# Shaping a minibinder against phosphopantetheine adenylyltransferase

The target is phosphopantetheine adenylyltransferase from Pyrococcus abyssi, an enzyme of coenzyme A biosynthesis. The site spans strands, neighbouring loops and a helix, where arginines and lysines lie among isoleucines and aromatic residues.

Target sequence: MMKFKKVVVGGTFDRLHLGHKALLRKAFEVGKIVYIGLTSDDMVKNKPYAEKILPYERRLKDLIEFLEVNNFRRYRIIKINNAIGFTTRIRSLEAIVVSEETYKGALLVNRAREEVGLRPLEIIVIPIIKSKLGDKISSSLIRAGLIDPFGNPIKRE

The starting design is a helical minibinder of 85 residues: SWEELFLAFLDSVEEKGPDALEGQEAAFEELEDNKDDNRALHDSFRGDLKEALDLARAGNYDEARELVEEVKEDFEEVKDIFAEQ

The predicted pose of the binder on its target:
């Protein structure tokens, strides 16, 4: 039996890499139902290399394909326009899964929940996922063309 | 509204069992929001009900009933999000 009934995870999930997959796998490991906050195009327009971020519909499609291939079945995907998103609207959420880099977002969520009379979520932190060479894997590095989704360097000239 | 009809459908499935699922897919398609933002969320709820139907058809009636009750409870919490998207 999973430890939590409902967990939340959020992200842009652009060009799904090992770090995204680890985050999602952890959420489905501990949660019976996983709520996935998927950032709108407007929310991400100011990110580094934002013009290379896949449109929401493509990020959604790629996310669903990953979930289906891994037989992750109990989930809700909801578009979010800010870091708090729907987390103040669903009283029964119990936990939020974040990486070390996104931990501050979980603090913002819990502050917002307390302001509307909801209990704070348990914060589950996974470590940053690194390539076989030890480098951090991030979507911005992939968008810059410096690494692939496995964290391997691109371009050797 | 989609939400009102979905709740009525859940009540029907709880009362009548898996036969209530047949013929409802077309009604849900007609009621889908023009906004693509809601389609994935609608599909996730329909997927859970399909799982409940599969459980019931395999003879796992208690598990199917429990899943339908969970889906209804979950939907009641999120239905206002549909209206905002």
């Amino acid at each position: 039996m999973m430890k939590f009934k409902k967990v939340v995870v959020g992200g842009t999930f652009d060009r799904l890499h090992l770090g995204h997959k680890a985050l999602l796998r952890k959420a489905f490991e501990v949660g019976k139902i996983v709520y996935i906050g998927l950032t709108s195009d407007d929310m991400v327009k100011n990110k580094p290399y934002a013009e290379k971020i896949l449109p929401y519909e493509r990020r959604l499609k790629d996310l669903i394909e990953f979930l289906e291939v891994n037989n992750f079945r109990r989930y809700r995907i909801i578009k979010i326009n800010n870091a708090i998103g729907f987390t103040t609207r669903i009283r029964s959420l119990e936990a939020i899964v974040v990486s070390e880099e996104t931990y501050k977002g979980a603090l913002l969520v819990n502050r917002a929940r307390e302001e509307v009379g909801l209990r704070p979520l348990e914060i589950i932190v996974i470590p940053i996922i690194k390539s076989k060479l030890g480098d951090k894997i991030s979507s911005s590095l992939i968008r810059a063309g410096l690494i692939d989704p496995f964290g391997n360097p691109i371009k050797r000239e | 509204s989609w939400e009102e009809l979905f709740l009525a459908f859940l009540d029907s499935v709880e009362e009548k069992g898996p036969d209530a699922l047949e013929g409802q897919e077309a009604a849900f398609e007609e009621l889908e929001d023009n906004k693509d933002d809601n389609r994935a969320l609608h599909d996730s709820f329909r997927g859970d009900l399909k799982e409940a139907l599969d459980l019931a058809r395999a003879g796992n009636y208690d598990e199917a009933r429990e899943l339908v009750e969970e889906v209804k409870e979950d939907f009641e919490e999120v239905k206002d999000i549909f209206a905002e998207q």

All structures and binding effects described here are model predictions, and experiments might show something different. Each round mutates the best design so far.

## Helix 3 and the arginine-rich strand

Round 1 tries D48W + E51Q, and the result is a poorer predicted binder. On binder helix 3, Asp48 forms salt bridges with target Arg74 and Arg76. Tryptophan lies against both arginines and target Ile33, but cannot pair with their charges. Binder Gln51 rests on target Arg73, which the glutamate only grazed.

Contacts also shift along the helix, with binder Leu41 leaving target Arg76 and Ile78. The lost salt bridges are a plausible cause, though the two mutations are not tested separately. Neither is kept.

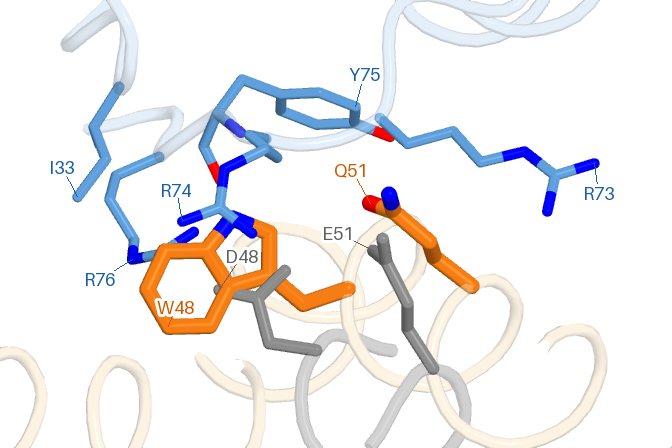
D48W + E51Q beside target Ile33 and Arg73 to Arg76, with old side chains in gray, new ones in orange and target residues in blue. Throughout, dashed lines are the polar contacts of just the one model drawn; the discussion ignores those that don't recur across predictions.

Round 2 tries F45Y + E51L, and the modelled interaction gets stronger. Binder Phe45 lies against target Arg76, and tyrosine preserves that contact while adding a hydrogen bond to it. Binder Leu51 settles against target Arg73 and Arg74, which Glu51 hardly reached.

Arginine has a hydrocarbon stem beneath its charged tip, so it can accommodate a nonpolar neighbour. Either mutation could account for the gain, and both are carried forward.

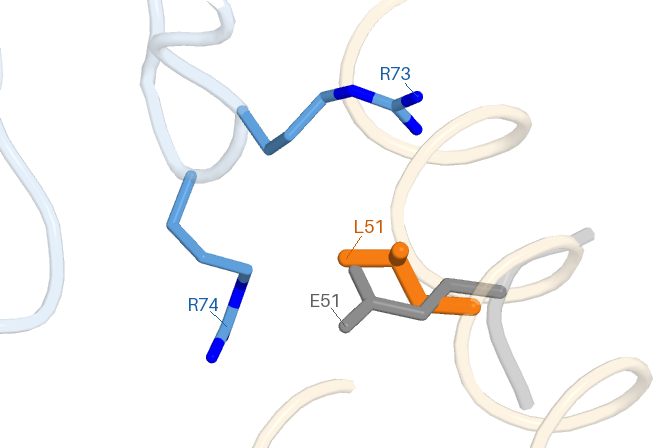
E51L beside target Arg73 and Arg74.

In round 3, Y45W is favored by the calculation. Binder Trp45 still leans on target Arg76, but without the tyrosine's hydrogen bond. Nearby, binder Asp43 meets target Ile64, and binder Ser44 shifts its hydrogen bonding from target Tyr75 to Arg76 and Ile77, while binder Ala40 and Leu41 lose some packing.

The broader ring may cover the arginine's flat, charged group better, or it may help by reseating the helix. Trp45 is kept.

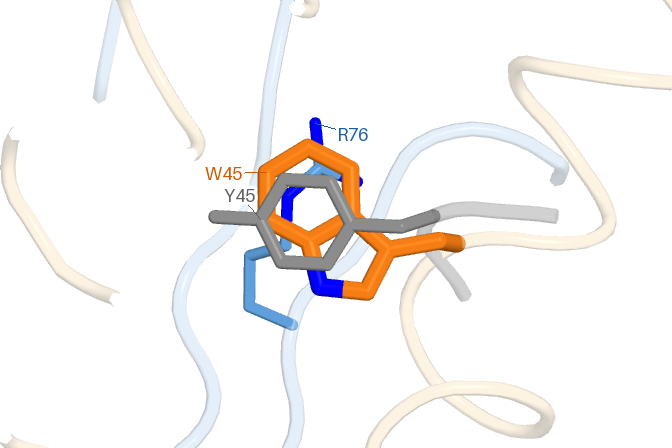
Y45W beside target Arg76.

Round 4 combines W45Y + D54E, and the modelled interface deteriorates. Binder Tyr45 regains its hydrogen bond to target Arg76, while binder Asp43 leaves target Ile64 and binder Ser44 loses contacts with that arginine. Further along helix 3, Glu54 bridges to target Arg73 just as Asp54 did.

Since this reverses the previous round, losing the tryptophan is the likelier cause. An extra hydrogen bond need not outweigh a change in packing. The pair is dropped.

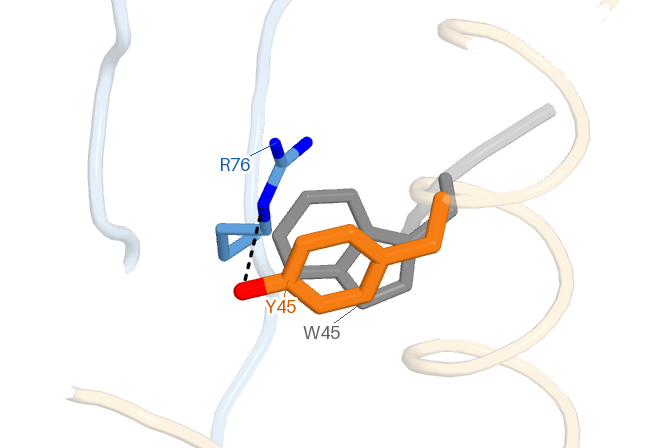
W45Y beside target Arg76.

## Helix 4 and the C-terminal end

With E77W in round 5, the design is a far poorer predicted binder. Glu77, on binder helix 4, forms a salt bridge with target Lys6 and lies against Ile90. It also hydrogen bonds to the target backbone at Arg91 and Ser92, and to the Ser92 side chain.

With tryptophan there, the binder cannot be placed reliably, so its new contacts are uncertain. A bulky, neutral ring probably cannot replace a carboxylate that both pairs with a charge and accepts hydrogen bonds from a loop. Glu77 stays.

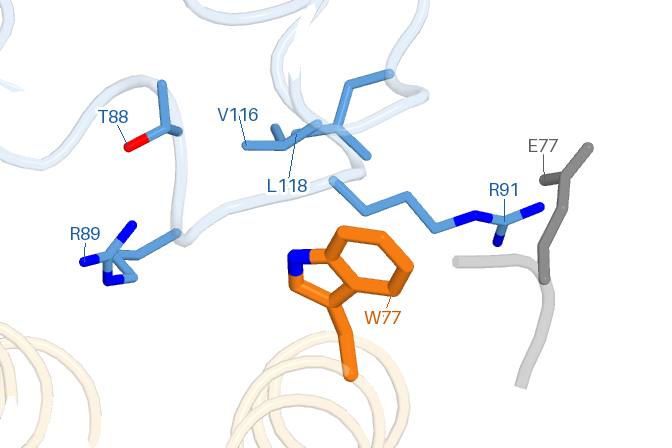
E77W with the old binder superimposed on the new pose, showing target Thr88, Arg89, Arg91, Val116 and Leu118.

Round 6 tries V71E, which leaves predicted binding about the same. Val71, on binder helix 4, only brushes target Arg74, and glutamate does little more than brush Arg74 and Arg76. No salt bridge forms, which suggests that a complementary charge needs the right geometry to be useful. Val71 is retained.

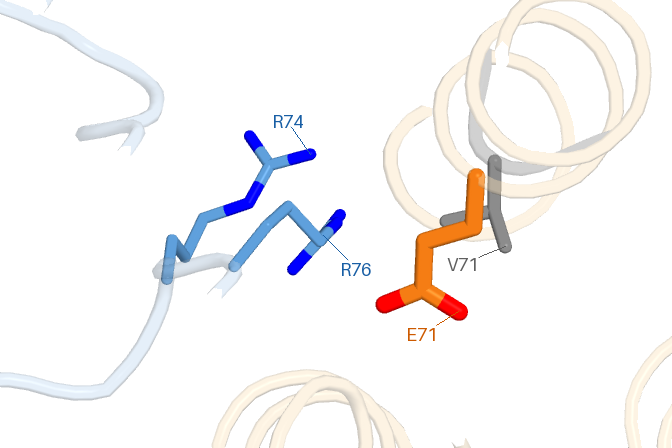
V71E near target Arg74 and Arg76.

In round 7, L51Q + Q85Y is disfavored by the calculation. At the binder's C terminus, Gln85 hydrogen bonds to the backbone of target Lys79. Tyrosine keeps that bond, adds others to target Tyr56 and the Ile77 backbone, and lies against Ile78 and Lys79. Back on helix 3, the polar Gln51 gives up the packing that Leu51 made with target Arg74.

That loss may outweigh the new contacts, or the tyrosine may carry a cost of its own. This round cannot distinguish the two, and neither mutation is kept.

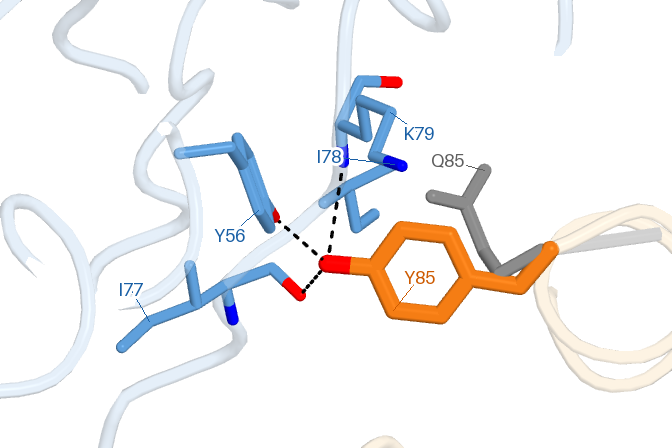
Q85Y beside target Tyr56, Ile77, Ile78 and Lys79.

## The target loops at Arg73 and Arg89

Round 8 tries D54E alone, and the modelled interface improves slightly. Both acids at binder position 54 form a salt bridge with target Arg73, but glutamate is one methylene longer and may reach it more comfortably. Binder Lys50 also no longer sits close to that arginine, possibly easing repulsion.

Glu54 joins the best design so far. This result also supports W45Y as the source of the loss in round 4.

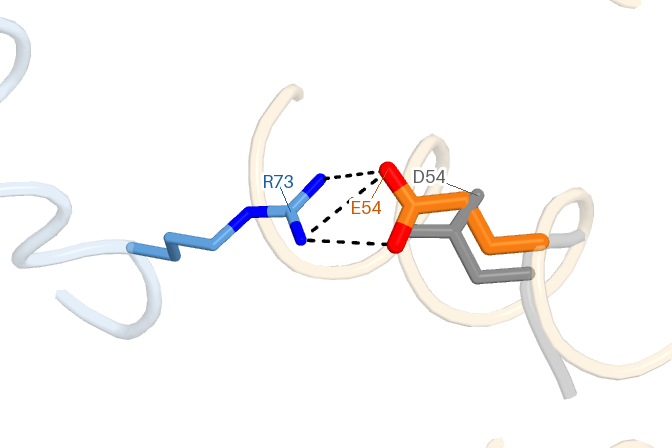
D54E beside target Arg73.

Round 9 introduces D80W, and the modelled interaction gets weaker. Asp80, on binder helix 4, scarcely contacts target Arg89, whereas tryptophan rests on both Phe86 and Arg89.

Across the interface, however, binder Asp43 and Ser44 lose contacts with target Ile64 and Arg76, respectively, and binder Asp37 approaches the like-charged target Glu57. The large ring may gain its local packing by disturbing how helix 3 sits. Asp80 stays.

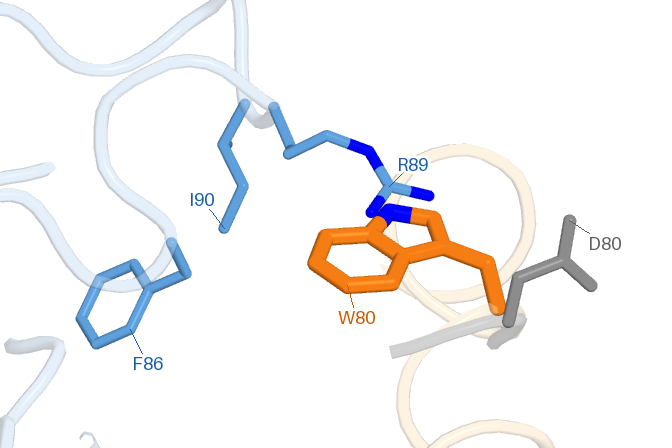
D80W beside target Phe86, Arg89 and Ile90.

E54Y, in round 10, gives a poorer predicted binder. The salt bridge from binder Glu54 to target Arg73 disappears, and tyrosine makes only glancing contact in its place. Binder Ser44 and Asp74 also lose hydrogen bonds. Both acids tried at position 54 pair with the arginine, so negative charge appears to be what suits this spot. Glu54 is retained.

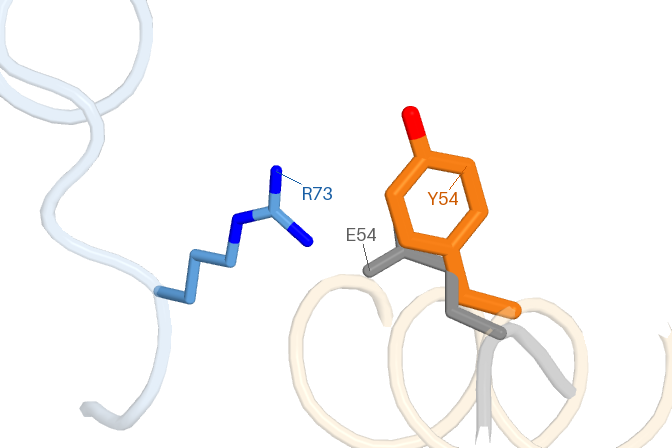
E54Y near target Arg73.

## The start of helix 3 and the other binder helices

Round 11 tries A40E, and the modelled interaction is essentially unchanged. In the best design so far, Ala40 on helix 3 has no lasting contact with the target, and glutamate finds none either. Binder Asp74 and Gln85 lose some polar contacts without an evident penalty. The mutation is not adopted.

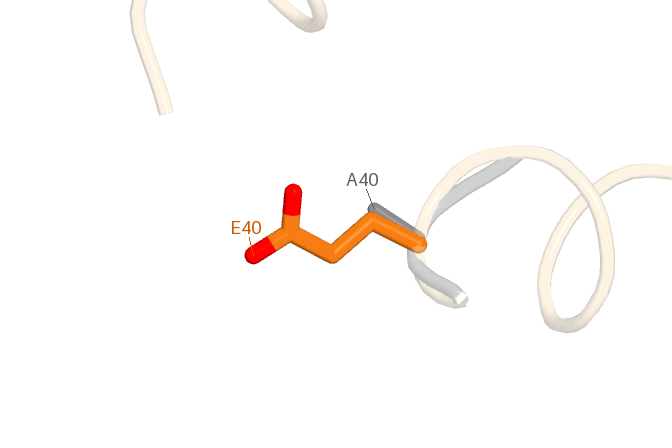
A40E, with no target residue close enough to be drawn.

In round 12, L7Y + R39K is strongly disfavored by the calculation. Neither binder position 7, on helix 1, nor position 39, on helix 3, consistently touches the target before or after the change.

Elsewhere, binder Asp43 and Ser44 lose contacts with target Ile64, Arg76 and Ile77. Binder Asp37 gains a salt bridge to target Lys79, while binder Asp36 nears the like-charged target Glu57. An indirect effect on the binder's shape is possible, but the contacts do not explain so large a loss. Both mutations are discarded.

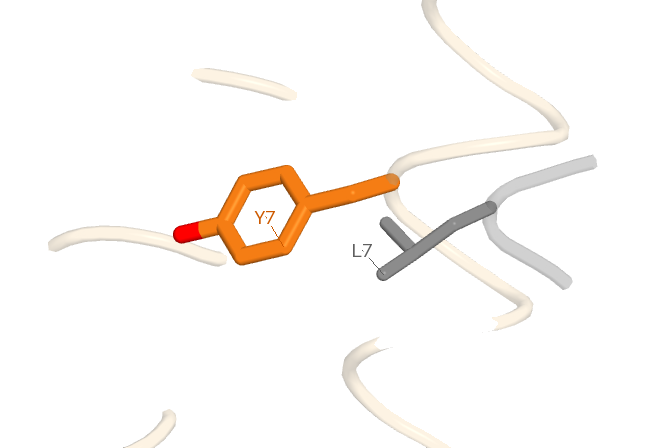
L7Y, with no target residue near enough to appear.

Round 13 pairs A40E + V78A, and the calculation shows no clear preference. Binder Glu40 again finds no steady partner. On helix 4, Val78 touches target Tyr35 and Ile90, while the smaller alanine reaches only Tyr35. Binder Phe82 picks up a contact with target Ile77, perhaps compensating.

Since A40E alone makes little difference, position 78 seems to tolerate a smaller side chain. The best design so far is unchanged.

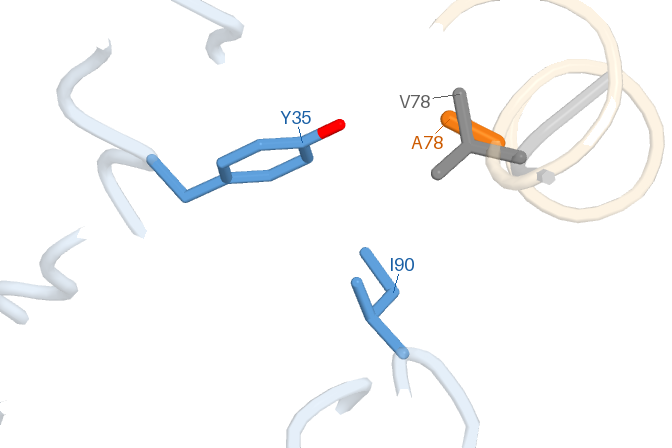
V78A beside target Tyr35 and Ile90.

Round 14 tries D43L, and the modelled interface deteriorates. Asp43, on binder helix 3, lies against Ile64 on a target helix. Leu43 keeps that contact and adds a backbone hydrogen bond to target Tyr75. Leucine would seem a natural partner for isoleucine, and the contacts leave this result unexplained. Asp43 stays.

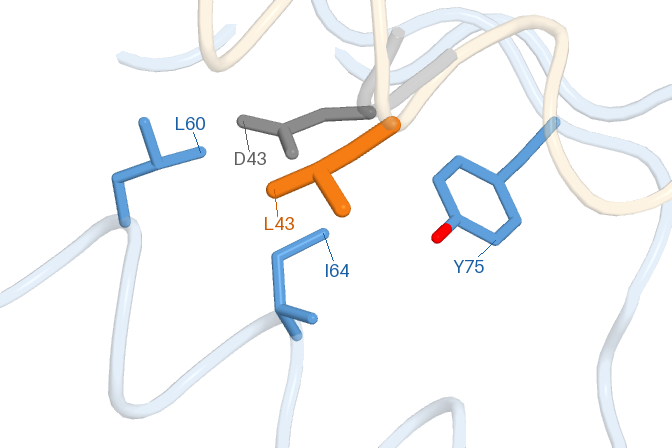
D43L beside target Leu60, Ile64 and Tyr75.

## The interface as a whole

The best design overall comes from round 8 and carries F45W + E51L + D54E. It is a far better predicted binder than the starting design, and its interface is modelled with confidence.

Final sequence: SWEELFLAFLDSVEEKGPDALEGQEAAFEELEDNKDDNRALHDSWRGDLKLALELARAGNYDEARELVEEVKEDFEEVKDIFAEQ

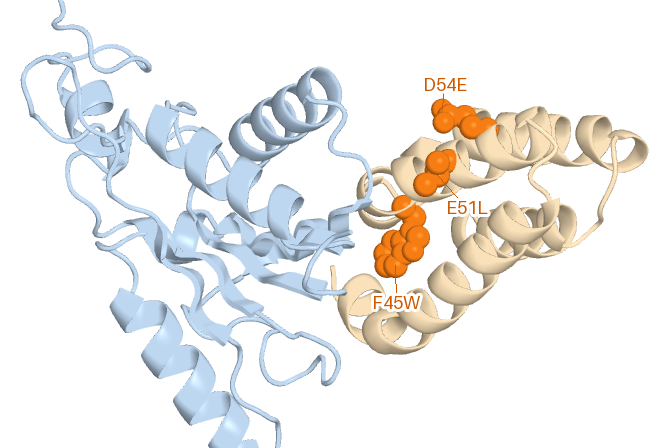
The final complex, with the target in pale blue, the binder in pale orange and the side chains of F45W + E51L + D54E as orange spheres.

The predictions favor a binder whose helices 3 and 4 meet this positively charged site with well-placed acids. Binder Asp48 pairs with target Arg74 and Arg76, and binder Glu54 with target Arg73, where glutamate has a slight edge over aspartate. Binder Glu77 engages target Lys6 and the loop around Ser92, while binder Glu70, Asp74 and Glu84 supply further salt bridges.

Among these charges, the calculation favors a large aromatic ring at binder position 45, against target Arg76. Leucine at position 51 appears to suit target Arg74, although its effect is never isolated. Binder Val78, Ile81 and Phe82 cover the target's nonpolar patch around Tyr35, Ile78 and Ile90, with alanine apparently tolerated at 78. Aspartate is preferred to leucine at binder position 43, and the small, polar Ser44 beside it hydrogen bonds to the target strand.

The predictions argue against replacing the binder's salt-bridging acids with aromatics, above all at position 77, and against tryptophan at position 80. They also disfavor the pair L7Y + R39K, despite its lack of steady target contact, and give no reward for adding acids that find no partner.